Binder mutations at a helical site on a cyanobacterial AdoMet activation domain-containing protein

A phenylalanine at the very end of a helix, surrounded by binder side chains, was the most distinctive residue of the site. It belonged to the target, an AdoMet activation domain-containing protein from Cyanophyceae, of which the sequence below may be a single domain.

Target: MEPSTPEPISLRPLAPYEDRLLSALAFFRTQRSRNNQAHHCLSMYLRQSEGRIMAEVGFYARAIGQDPGALLELIYTNPDRAESLIAEWSGSQISQVFEPELSTQSESEIGSPEIGRSGIEPETAP

Starting minibinder, 64 residues: GLSEKEKRRRLKKLLEEIPEENKGHDRIFLKSTYKNLEKAMKKQGASESDIRVFQELADEILAQ

Predicted complex (target, then binder):
């Protein structure tokens, strides 16, 4: 089965005043149609927002162990799968908060007091 | 299990690590991420008390 791609976008009607602003903008920006003007506005916003968008993509990509470009593509082709991966990460983070430290405590104090605990502390925390 | 003090400490550490790793992230992103974590807490059956502590900590960090 071919990877799915989203349908082309189809927008609900704008609020009445916004719709008039779009017409005026298209009119003054020369020969562009309302559709072309709307496309241009959206394209400009996305390009200007790329850094912010990709920062969020990058955070979650690191969280779930994927390349940022791979997650960007996954969000595009299978957003439900992307949402599931992020939810798994969220659940894992919460579970670790409530996890007991018993495995560390079950180590003898003889072998792991202050010095022996160096292996317990992550030496290279992010 | 865990004492209330230890739960608060671990929750605070988790919530603080997110902005630390993503310097310059806008507040909308932080708020969204914290909402996802809160949803996970609720799904796992966390107590109302634990959820309230989470919300207070998240609000404190978002207020910076």
């Amino acid at each position: 089965m071919e990877p799915s791609t989203p349908e082309p976008i189809s927008l609900r009607p704008l609020a009445p005043y916004e719709d008039r602003l779009l017409s005026a903008l298209a009119f003054f920006r020369t020969q562009r149609s309302r559709n072309n003007q709307a496309h241009h506005c959206l394209s400009m916003y996305l390009r200007q927002s790329e850094g912010r968008i990709m920062a969020e993509v990058g955070f979650y990509a690191r969280a779930i162990g994927q390349d940022p470009g791979a997650l960007l593509e996954l969000i595009y082709t299978n957003p439900d799968r992307a949402e599931s991966l992020i939810a798994e990460w969220s659940g894992s983070q919460i579970s670790q908060v409530f996890e007991p430290e018993l495995s560390t405590q079950s180590e003898s104090e003889i072998g792991s007091p202050e010095i022996g605990r160096s292996g317990i502390e992550p030496e290279t925390a992010p | 299990g865990l004492s209330e003090k230890e739960k608060r400490r671990r929750l605070k550490k988790l919530l603080e690590e997110i902005p630390e790793e993503n310097k310059g992230h806008d507040r909308i992103f932080l708020k969204s991420t914290y909402k996802n974590l809160e949803k996970a807490m609720k799904k796992q059956g966390a107590s109302e008390s634990d959820i309230r502590v989470f919300q207070e900590l998240a609000d404190e960090i978002l207020a910076q």

Nothing was measured in the laboratory: all structures were predicted, and each outcome was judged by a computed score.

That phenylalanine, target F98, met binder L2, K7, M41 and D50. The binder's first helix lay against target V97, while its second ran from F59 and Y60 across W89, S90 and I94. Each variant was made by mutating the best binder so far, called the current lead, and was compared with it.

(1) L11A and L14V, both in the first helix, made the predicted affinity fall sharply. Both leucines had rested on target V97, and L14 also on Q93, but the variant could not be placed reliably. The smaller side chains probably left this hydrophobic patch poorly covered, although the two mutations were not separated.

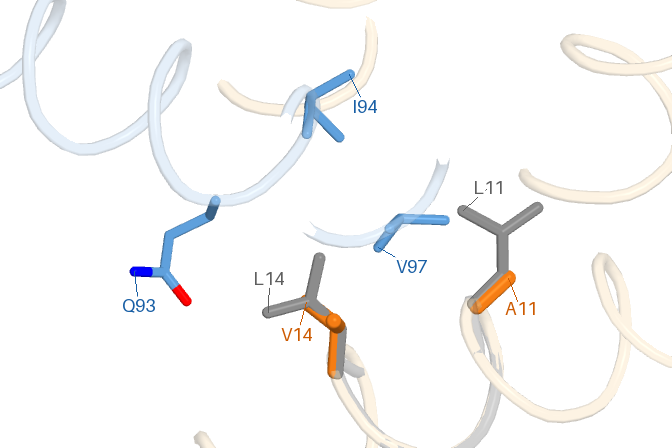
L11A and L14V laid onto the earlier pose near target Q93, I94 and V97, with old side chains gray, new ones orange and target residues blue. Here and below, any dashes link polar atoms that lie close in one sampled model; some don't hold up in repeat predictions, and the text doesn't count them.

(2) With K7Q in the first helix and L37M in the second, the modelled interaction became much weaker. Binder K7 had lain against target F98, and L37 against W89, S90 and I94. No dependable arrangement of the complex emerged, so the contacts could not show which mutation was responsible.

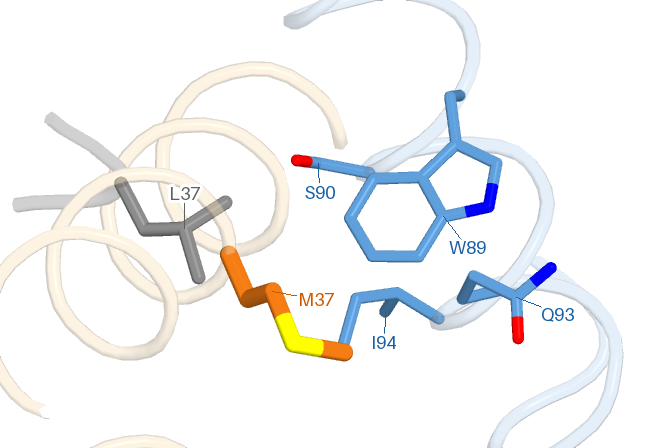
L37M beside target W89, S90, Q93 and I94.

(3) L14I with F29Y was predicted to be tolerated, without any gain. In the first helix, I14 kept target Q93 but lost V97; in the second, Y29 met target E56 and F59 as the phenylalanine had. The edge of that ring apparently had room for a hydroxyl. The starting design remained the current lead.

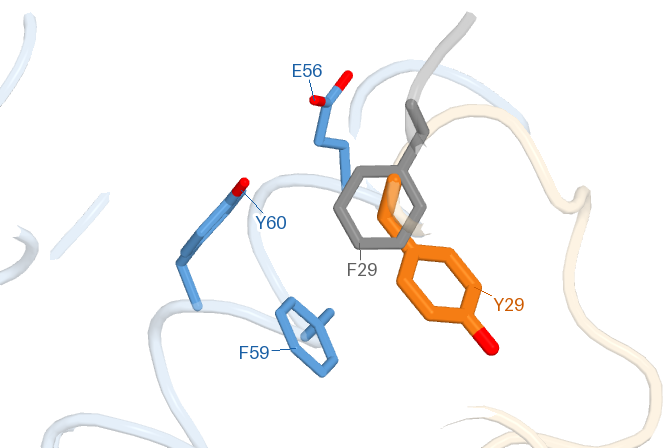
F29Y with target E56, F59 and Y60.

(4) T33V and L37F, both in the second helix, raised the predicted affinity. Binder T33 had touched target F59 and W89 and hydrogen-bonded to Y60, whereas valine made nonpolar contact with F59 and Y60. F37 retained target W89, S90 and I94 and added Q93, which binder L14 released. A more hydrophobic helix face plausibly suited this aromatic surface, though neither mutation was tested alone. Both were carried forward.

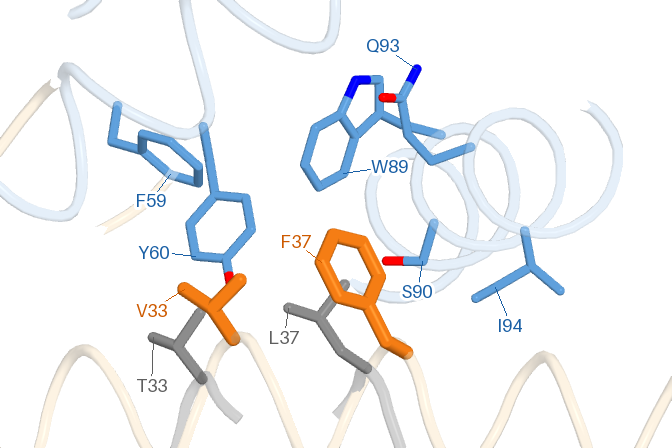
T33V and L37F among target F59, Y60, W89, S90, Q93 and I94.

(5) L11F, in the first helix, was inferior to the current lead by the score. The ring reached target F98 as well as the leucine's partner V97, but the binder moved on the target. The added bulk may have been accommodated only at the expense of the overall fit.

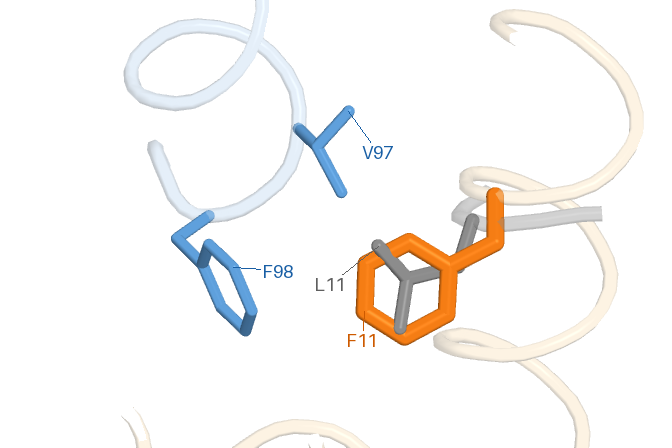
L11F next to target V97 and F98.

(6) R10Y together with F29M was predicted to be severely damaging. From the first helix, R10 had hydrogen-bonded to the target backbone at V97 and E99; tyrosine kept only the packing against V97. M29 held target E56 and F59 and added A55. The binder shifted, gaining a hydrogen bond from S32 to target E56, while its L2, L14 and Q44 parted from F98, V97 and S95, respectively. Loss of the arginine's backbone bonds was a likely cause, but removing the ring at 29 may also have mattered.

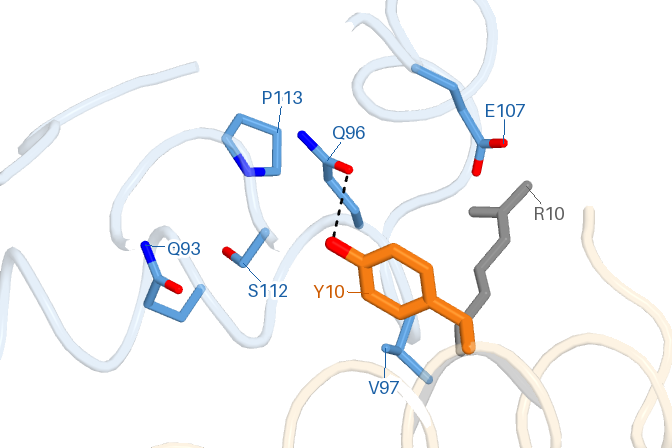
R10Y, with the old binder laid onto the new pose, near target Q93, Q96 and V97.

(7) A46K, in the loop after the second helix, strengthened the modelled interaction. Alanine had made no lasting contact, whereas lysine lay against target F98. Elsewhere, binder L2 gained target P100 and binder H25 left A55. Lysine can offer an aromatic ring both a long aliphatic stem and a positive charge, which may explain the benefit. This single mutation joined the current lead.

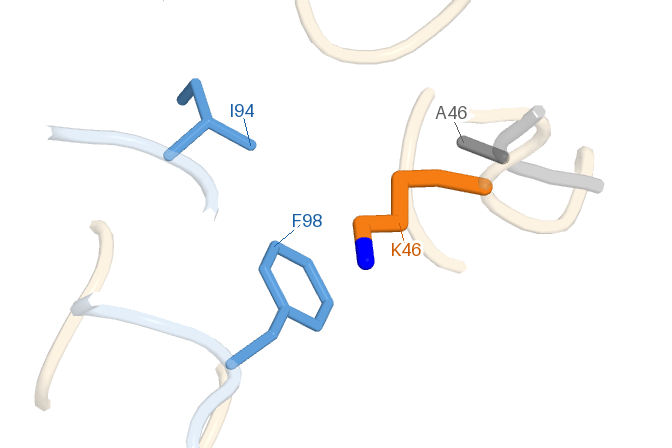
A46K alongside target I94 and F98.

(8) When K46D was combined with D50H in the third helix, the predicted affinity fell. The short aspartate only grazed target I94 and F98, while H50 stayed against F98 as D50 had. Binder Q44 lost target I94, and binder H25 regained A55. The result was consistent with a need for lysine's reach or charge, although the histidine could have contributed.

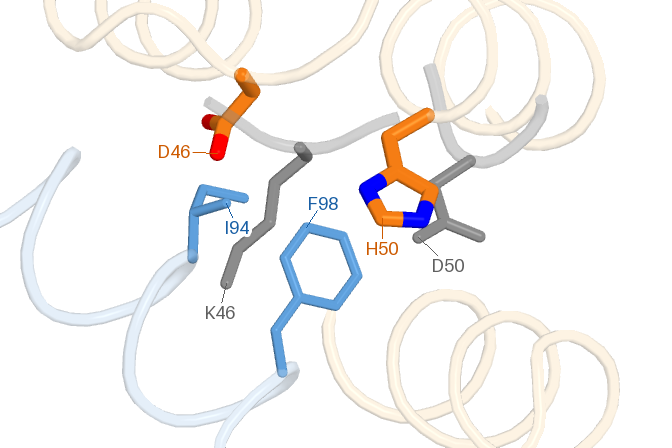
K46D and D50H with target I94 and F98.

(9) E21W in the first helix and Q44F in the second gave a variant that was inferior by the score. Unlike the glutamate, W21 settled on target F59 and R62. Binder Q44 had touched target I94 and hydrogen-bonded to S95 and the G91 backbone, but F44 merely rested on G91. Losing those polar bonds may have outweighed the gains, which included a hydrogen bond from binder N36 to target S90 and contact between binder K46 and I94.

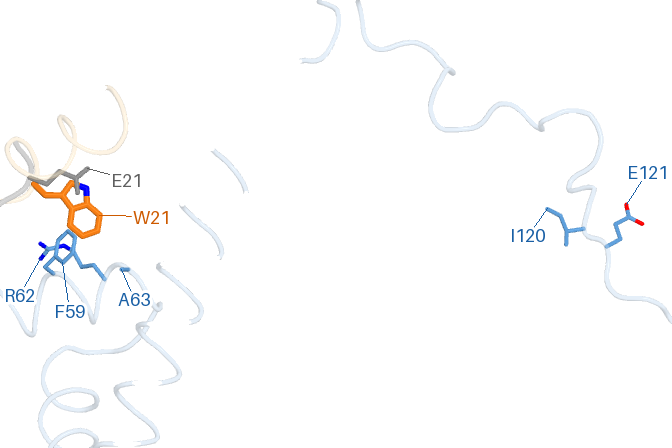
E21W near target F59, R62 and A63.

(10) The loop mutations D26V and K46V lowered the predicted affinity steeply. Binder position 26 exchanged a salt bridge with target R52 for contact with F59, and position 46 moved from target F98 to S95. The whole binder was displaced, with its F29 leaving target E56 and F59 for Y60 and I86. The charged side chains had perhaps helped to hold the second helix in register from either end.

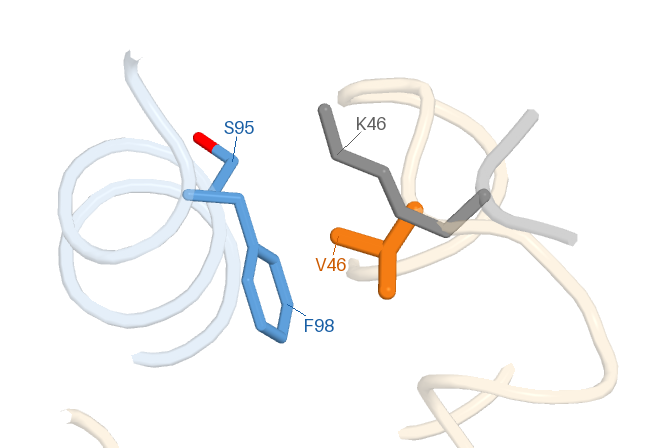
K46V, with the old binder laid onto the new pose, beside target S95 and F98.

(11) L11Y and L14E greatly weakened the modelled interaction. In the current lead, both leucines covered target V97, with L11 also reaching F98; the variant had no trustworthy position on the target. A bulky phenol and a carboxylate were presumably a poor match for this nonpolar patch.

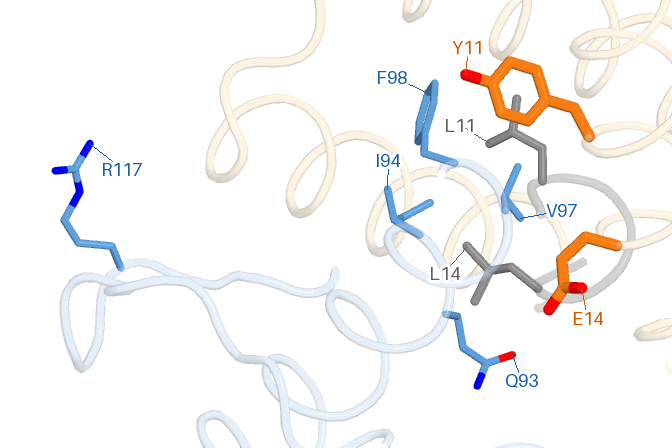
L11Y and L14E near target Q93, I94, V97 and F98.

(12) Pairing K13T with L14E in the first helix was predicted to be damaging. Position 13 had no stable partner before or after, and E14 still touched target V97, although binder V33 lost Y60. Placing a charge against valine was the likelier cost. The decline was smaller than in the preceding variant, suggesting that L11Y had added harm there.

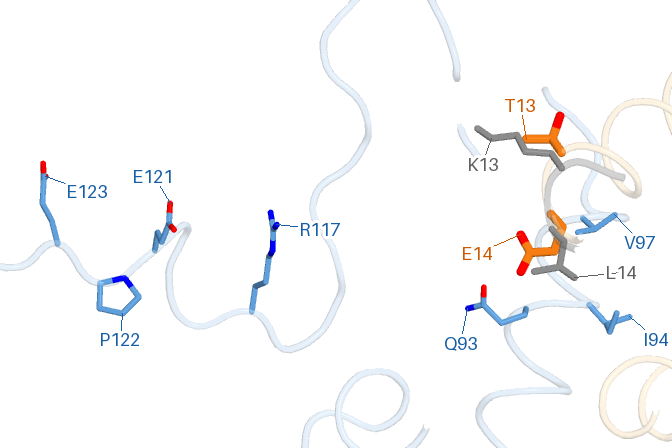
K13T and L14E with target Q93, I94, V97 and R117.

(13) E17K left the predicted affinity essentially unchanged. Neither side chain at this first-helix position engaged the target consistently, which probably explains why reversing the charge mattered so little. The mutation was not retained.

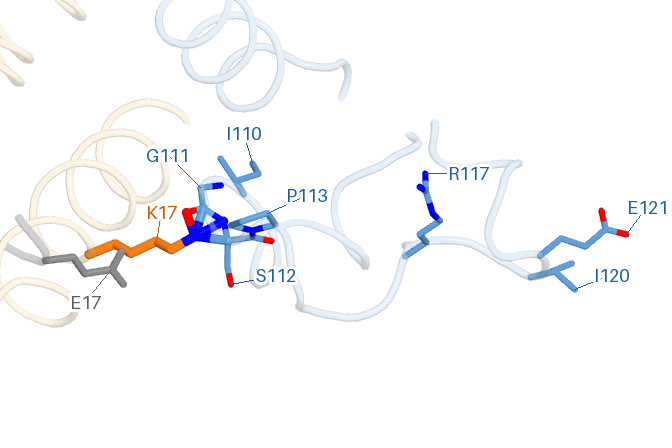
E17K near target P113, R117, I120 and E121.

(14) G24D and H25L, in the loop before the second helix, were predicted to be advantageous. Neither position had held a steady contact in the current lead; afterwards D24 met target A55, and L25 covered A55 and F59. Binder F29 also gained target Y60. The broader hydrophobic coverage seemed to outweigh a new approach of like charges, binder D26 and target E56. The pair was adopted, with the share of each unresolved.

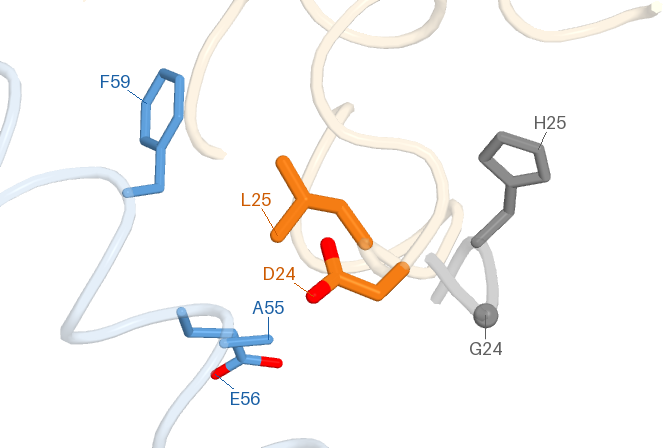
G24D and H25L beside target A55, E56 and F59.

(15) E17K, now with S49A in the third helix, came out about level with the current lead. Both positions lacked persistent target contacts before and after mutation, so the interface presumably had little to gain or lose. Neither change was kept.

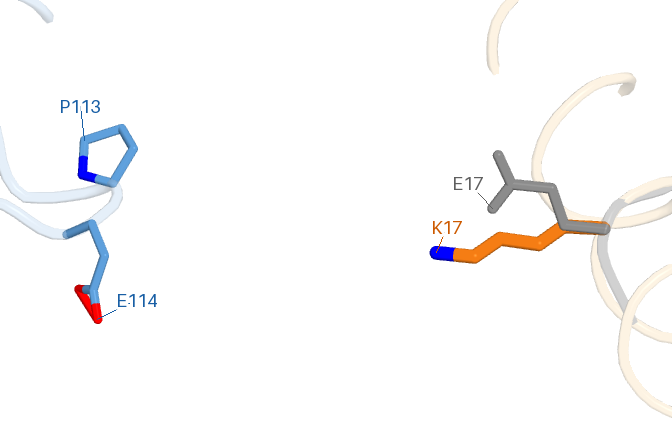
E17K with target P113 and E114.

(16) I18M in the first helix and M41N in the second proved far inferior by the score. Binder I18 had leaned on target F59, and M41 had spanned I94 and F98. The variant could not be positioned with confidence. A short, polar asparagine would be expected to cover those hydrophobic residues poorly, but an effect of I18M could not be excluded.

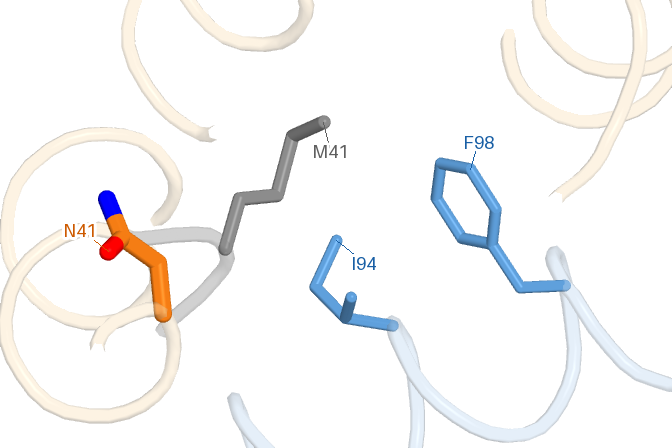
M41N laid onto the earlier pose, next to target I94 and F98.

(17) K5A, in the first helix, was predicted to be tolerated but brought no advantage. Neither lysine nor alanine held on to the target, and an added contact between binder L11 and target F98 made no evident difference. The current lead stood.

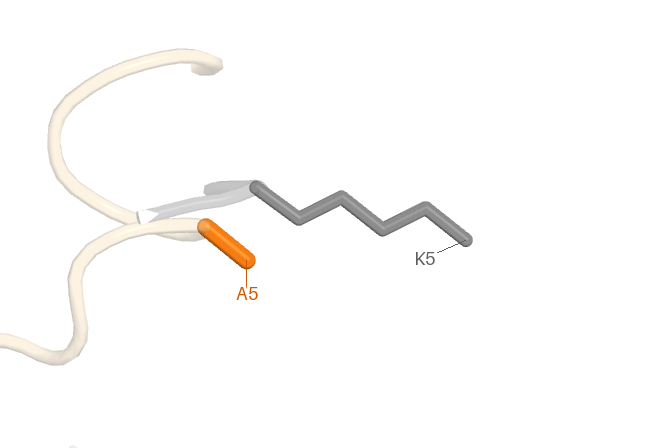
K5A, with no target residue close enough to be drawn.

The best design overall was variant 14, which carried G24D, H25L, T33V, L37F and A46K. It was far superior to the starting design by the score, and its interface was predicted with confidence.

Final design: GLSEKEKRRRLKKLLEEIPEENKDLDRIFLKSVYKNFEKAMKKQGKSESDIRVFQELADEILAQ

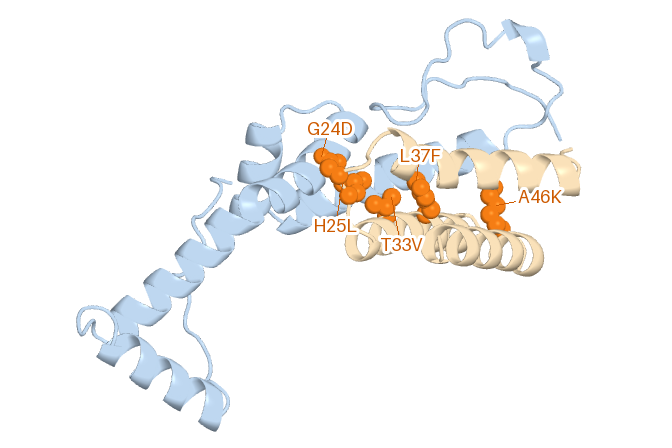
The whole final complex, with the target pale blue, the binder pale orange and side chains that differ from the start as orange spheres.

The predictions favored a binder that covered two hydrophobic regions of the target. Around target I94, V97 and F98, they favored leucines at binder positions 11 and 14, methionine at 41 and lysine at 46, the only gain traced to a single mutation. Around target A55, F59 and Y60, they favored nonpolar side chains at binder positions 18, 25 and 33 and an aromatic ring at 29, with D24 alongside. Binder F37 joined the two regions across target W89 and Q93, while R10 and Q44 supplied hydrogen bonds to the target backbone.

The predictions disfavored variants that shrank both first-helix leucines, put a ring at binder position 11 or a negative charge at 14, traded the hydrogen-bonding side chains at 10 or 44 for aromatics, or placed asparagine at 41 or aspartate or valine at 46. Most of these warnings rested on paired mutations. Changes at 5, 17 and 49 made little difference, so the predicted preference was for closely fitted nonpolar side chains on the contact face, edged by long polar ones that reached the target's backbone or its F98.